A histidine flanked by a glycine and an arginine, in a loop just beyond a helix, marked the site on a putative glutaredoxin protein against which variants of an antibody Fv were compared. All structures and effects on binding came from computation rather than experiment.

The target sequence was: MGIHVLVRTTPPCGYCVKTKALLDMKGLAYTTEDHETPERVEAFKNAGHRSFPRVFIDDELIGGFDELQAHLQDKSSGDDDF

The starting Fv was: VH: QVQLQESGPGLVKPSETLSLTCTVSGFSVSRNNLHWVRQAPGKGLEWLGVITYSGKLYYNTPFTSRLTISVDTSKNQFSLKLSSVTAADTAVYYCARDGVEFLSHWGQGTLVTVSS VL: EIVLTQSPDFQSVTPKEKVTITCRASQSVSIYVHWYQQKPDQSPKLLIKHATTLDSGIPSRFSGSGSGTDFTLTINSLEAEDAATYYCQQSYSGHWTFGQGTKLEIK

Numbering ran sequentially along each chain. Binder residues are prefixed here with VH or VL, and unprefixed residues belong to the target. Each design was made from, and compared with, the best one so far, termed the template.

VH D98E strengthened predicted binding and was carried forward. Neither acid made a lasting target contact from this CDR-H3 position, so the effect was presumably indirect. Elsewhere, R40 gained a salt bridge with VH E101 and a hydrogen bond with the VL Y92 backbone, and VH T52 settled against A47. Hydrogen bonds from VH S28, VH R97 and VL S28 to the target were lost.

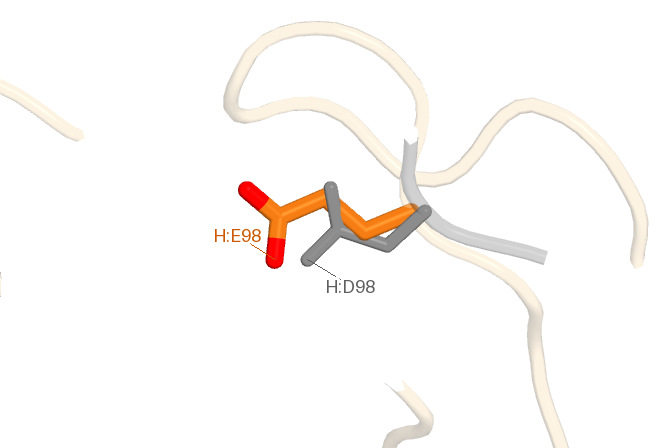
VH D98E is shown with the old side chain gray and the new one orange; target residues, blue in close-ups, are too distant to appear. Throughout, dashed lines are the polar contacts of just the one model drawn; a bond that most other predictions lack is treated as absent in the text.

Predicted binding was much weaker with VH E101D. The CDR-H3 glutamate had paired with R40 on the target helix, whereas the aspartate variant could not be placed reliably. Since the charge was unchanged, the shorter side chain may have lacked the reach to engage this surface.

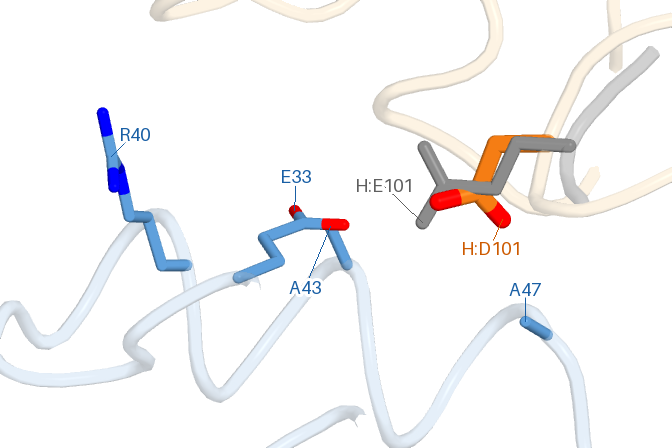
VH E101D is shown with target E33, R40, A43 and A47.

In CDR-H2, VH T52Y greatly weakened predicted binding. The threonine had rested against A47 and G48, where the helix gave way to the loop, and no dependable arrangement emerged with tyrosine. An aromatic ring was probably too bulky for so close an approach to the target backbone.

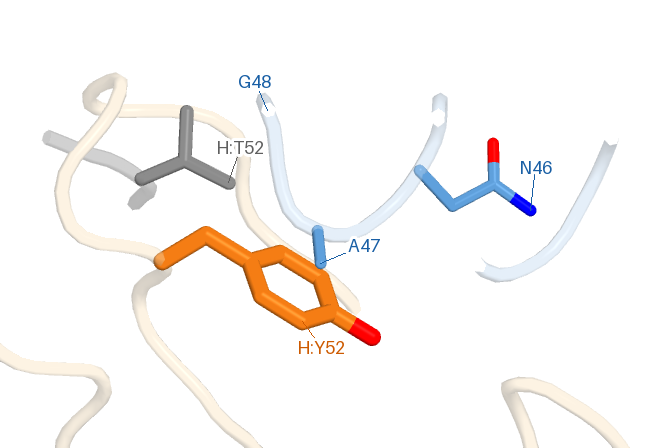
VH T52Y appears beside target N46, A47 and G48.

The double mutation VH N33W/S54D also gave much weaker predicted binding. VH N33 in CDR-H1 had hydrogen-bonded to the A47 backbone, while VH S54 had bonded to the G48 backbone and, through its own main chain, to R50. The variant's position on the target was uncertain. Either added bulk or a charge near backbone carbonyls could have disrupted this network, but the mutations were not tested separately.

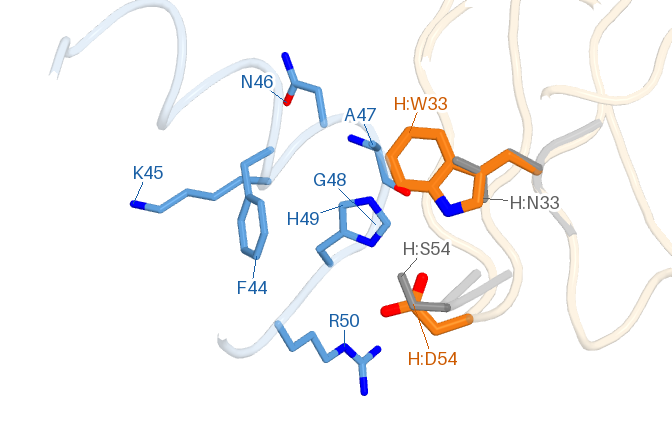
VH N33W/S54D is laid onto the template's pose, alongside target residues F44 to R50.

With VH V100S, predicted binding was weaker. The CDR-H3 valine had lain against the strand residues H4 and F56, and serine kept only the contact with F56. A small polar group likely covered these rings less well than a branched hydrocarbon.

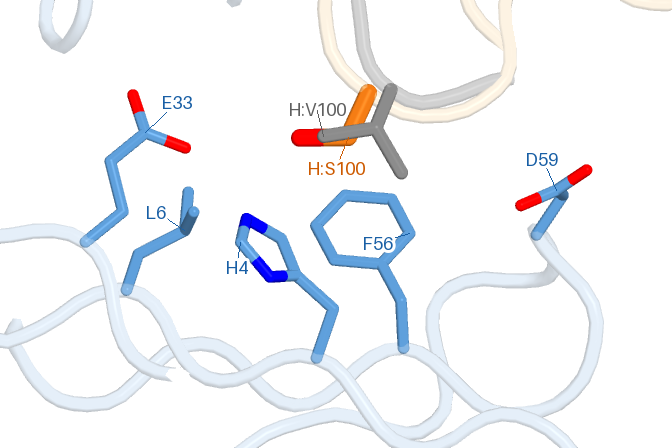
VH V100S is shown with target H4, L6, E33, F56 and D59.

VH Y53D produced a large drop in predicted binding. This CDR-H2 tyrosine had packed against G48, H49 and L61 and hydrogen-bonded to H49, the loop histidine. Aspartate yielded no trustworthy complex, plausibly because a short, charged side chain could not replace the ring's broad surface.

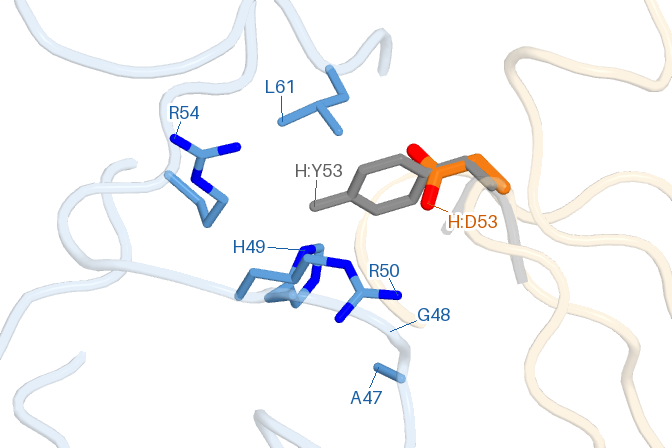
VH Y53D is drawn with target residues including G48, H49 and L61.

The more conservative VH Y53F weakened predicted binding. Phenylalanine preserved the packing against G48, H49 and L61 but lost the hydrogen bond to H49, and neighbouring VH S54 no longer rested on G48. The tyrosine hydroxyl thus appeared to contribute something the ring alone could not.

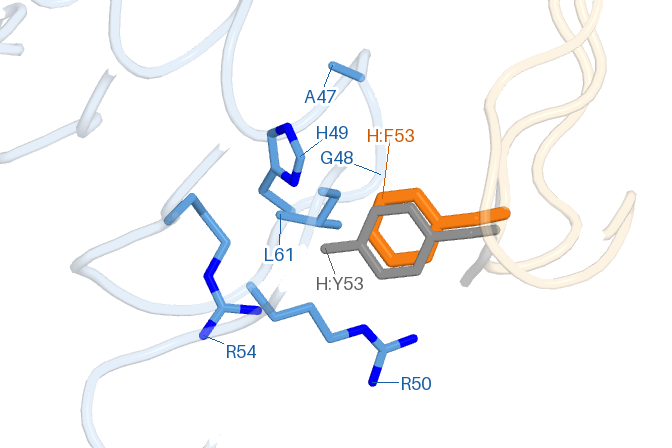
VH Y53F appears with nearby target residues, among them G48, H49 and L61.

Binding was likewise predicted to be weaker for VH Y53H. Histidine retained the same packing partners and the hydrogen bond to H49, and even added a bond to the G48 backbone. The contacts therefore did not explain the loss, although a smaller, more polar ring may have packed less favorably.

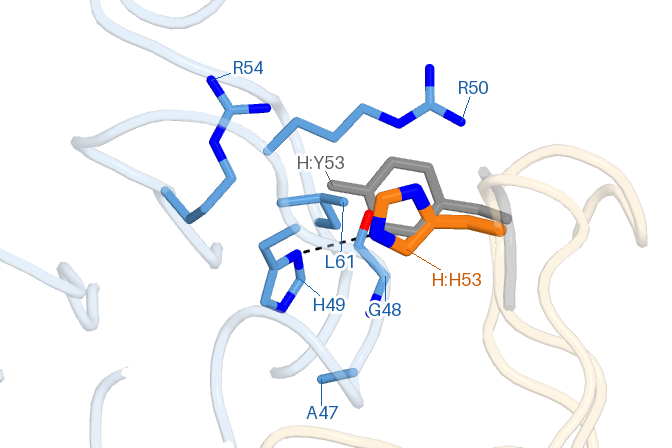
VH Y53H is shown against target A47 to R50, R54 and L61.

VH Y53M/E101M left predicted binding far weaker. It removed both the ring that had met H49 and the acid that had paired with R40, and the modelled complex was unreliable. Flexible methionine may have substituted poorly at either position, and the loss could not be apportioned between them.

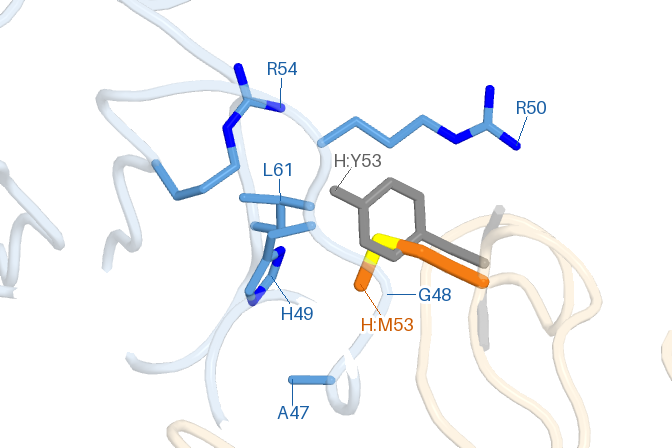
VH Y53M, from the double mutant, is drawn with target residues including G48, H49 and L61.

Enlarging the ring through VH Y53W sharply weakened predicted binding. No credible placement was found to compare with the tyrosine's fit against G48, H49 and L61. Together with the earlier substitutions, this suggested a need for a ring of tyrosine's size bearing a well-placed polar group.

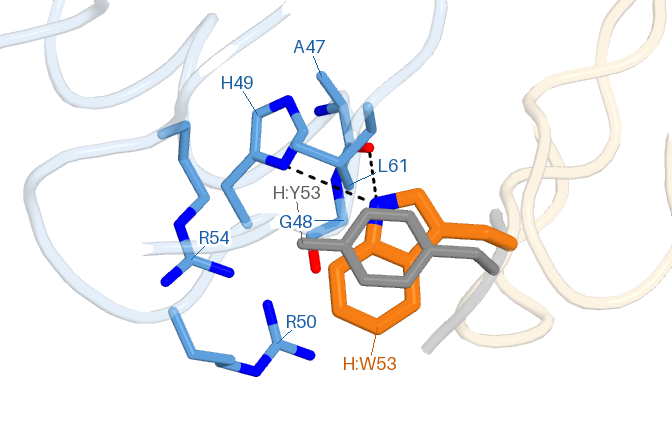
VH Y53W is shown near target G48, H49, R54 and L61.

Back in CDR-H3, VH G99L made predicted binding weaker. Glycine had only grazed F56 and D59, whereas leucine pressed against D59. Covering a carboxylate with hydrocarbon may have been costly, or the loop may have depended on glycine's flexibility.

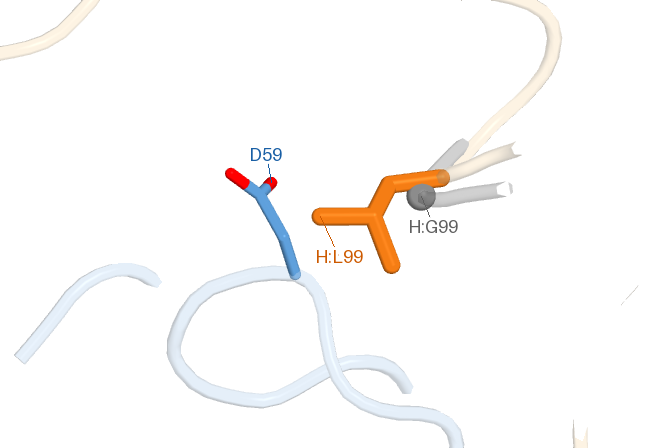
VH G99L appears beside target D59.

Predicted binding was essentially unchanged by VH K56Q, which was not retained. In the template this CDR-H2 lysine lightly brushed K45, and glutamine made similarly faint contact with K45 and G48. The positive charge seemed to matter little.

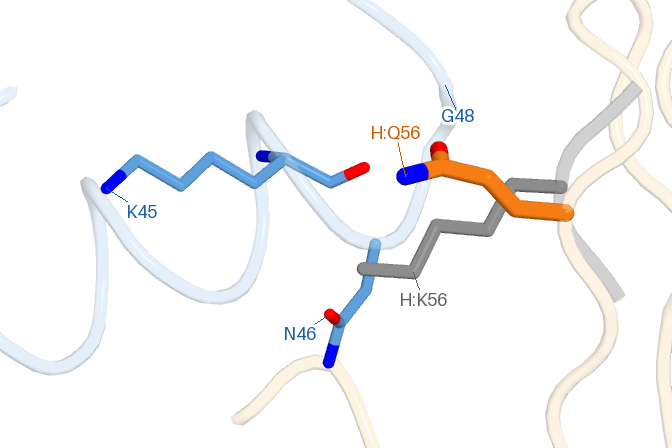
VH K56Q is shown with target K45, N46 and G48.

VH E101Y gave stronger predicted binding and joined VH D98E in the template. The salt bridge to R40 was given up, but tyrosine packed against L6 and E33 and hydrogen-bonded to H35. A negative charge was evidently dispensable here. A long, neutral side chain with a polar tip probably filled the space better and avoided repulsion from E33, a reading consistent with the poor result for aspartate.

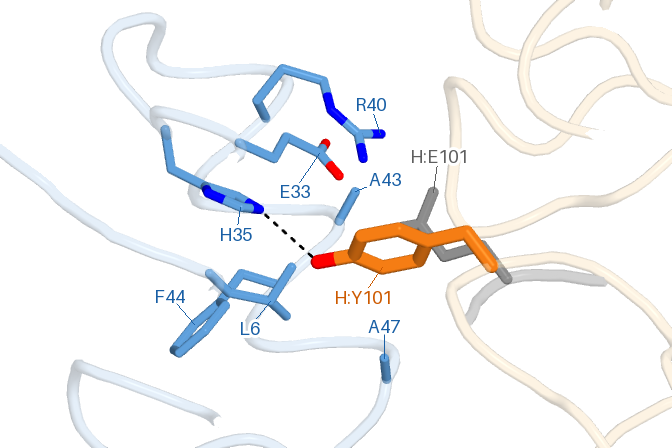
VH E101Y is drawn among target L6, E33, H35, R40, A43, F44 and A47.

With VH F102Y/VL Y92V, predicted binding became much stronger, and both mutations were carried forward. In CDR-H3, tyrosine kept phenylalanine's packing against D59 and added a hydrogen bond to it. In CDR-L3, valine stayed against E39 but exchanged R40 for E42, and its backbone hydrogen bond moved from R40 to N46.

The changes extended across the interface. E60 gained a salt bridge with VH R31 and a hydrogen bond with VH N32, and VH R97 bonded to the D59 backbone. D59 was relieved of the like charge of VL D55, although its salt bridge with VL K49 disappeared, as did the bond between the VL S91 backbone and R40. The Fv may have seated better against the acidic D59 and E60, but neither mutation could be credited alone.

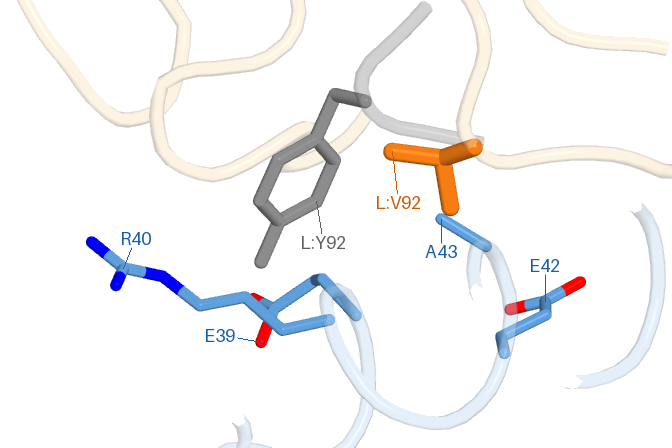
VL Y92V is shown with target E39, R40, E42 and A43.

VH Y102N/VL V92Y weakened predicted binding. Asparagine did not sustain the contact with D59, and the restored VL tyrosine returned to E39 and R40. E60 lost its bonds to VH R31 and VH N32, and VL D55 again approached D59. This partial reversal supported the value of the contacts around D59 and E60, though it again left the two positions unseparated.

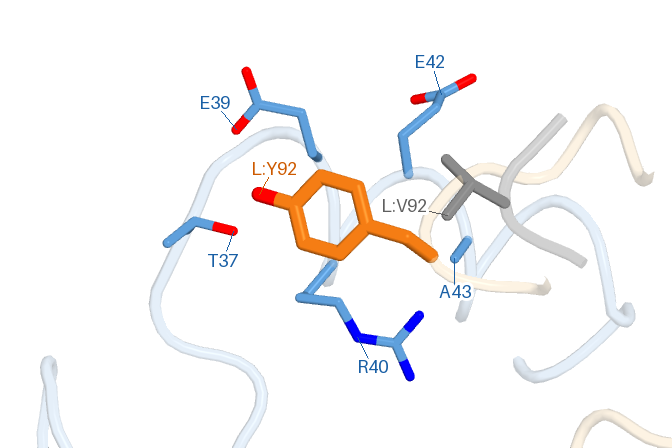
VL V92Y appears with target T37, E39, R40, E42 and A43.

VL S93T made no appreciable difference to predicted binding, and the template stood. The CDR-L3 serine had skimmed E42 and N46, while threonine skimmed only N46, and VL S28 lost its packing against E39. The position seemed too peripheral for an extra methyl group to matter.

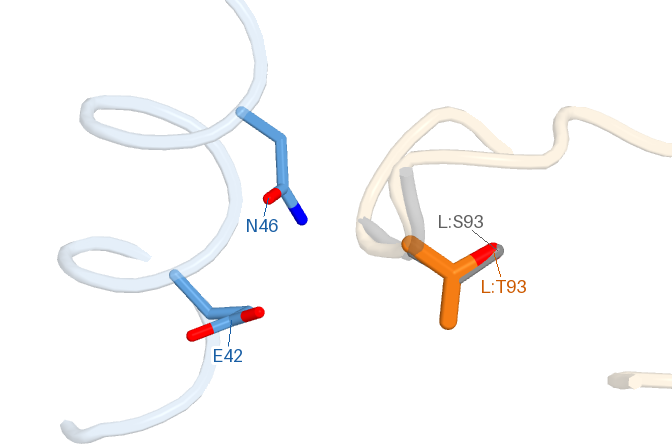
VL S93T is drawn beside target E42 and N46.

For VL G94N, predicted binding stayed about level, and the mutation was not kept. Asparagine packed against N46, which glycine had scarcely reached, but VH Y58 lost its hydrogen bond to the same residue. The gain and loss may have cancelled.

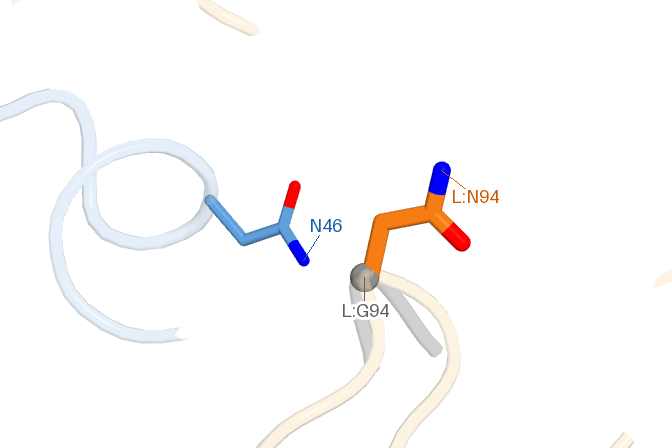
VL G94N is shown next to target N46.

The best design overall combined VH D98E/E101Y/F102Y with VL Y92V. Its interface was modelled with confidence, and its predicted binding was much stronger than that of the starting Fv.

Its sequence was: VH: QVQLQESGPGLVKPSETLSLTCTVSGFSVSRNNLHWVRQAPGKGLEWLGVITYSGKLYYNTPFTSRLTISVDTSKNQFSLKLSSVTAADTAVYYCAREGVYYLSHWGQGTLVTVSS VL: EIVLTQSPDFQSVTPKEKVTITCRASQSVSIYVHWYQQKPDQSPKLLIKHATTLDSGIPSRFSGSGSGTDFTLTINSLEAEDAATYYCQQSVSGHWTFGQGTKLEIK

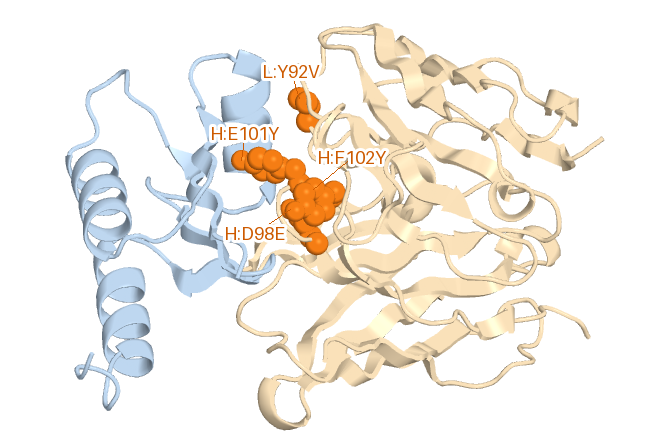
The whole final complex is shown with the target pale blue, the binder pale orange and the side chains of VH D98E/E101Y/F102Y and VL Y92V as orange spheres.

Taken together, the predictions favored a close fit around A47 to R50, with tyrosine at VH 53 against H49 and L61 and the compact polar residues VH N33, VH T52 and VH S54 along the backbone. In CDR-H3 they favored glutamate over aspartate at VH 98, glycine at VH 99, hydrophobic valine at VH 100 against H4 and F56, and tyrosine at VH 101 reaching L6, E33 and H35. Tyrosine at VH 102, bonded to D59, and valine at VL 92, against the helix, were favored as a pair, while VH 56, VL 93 and VL 94 tolerated the polar replacements tried. The predictions argued against bulk at VH 52 or VH 99, a short acid at VH 101, a small polar residue at VH 100, and every tested replacement of VH Y53.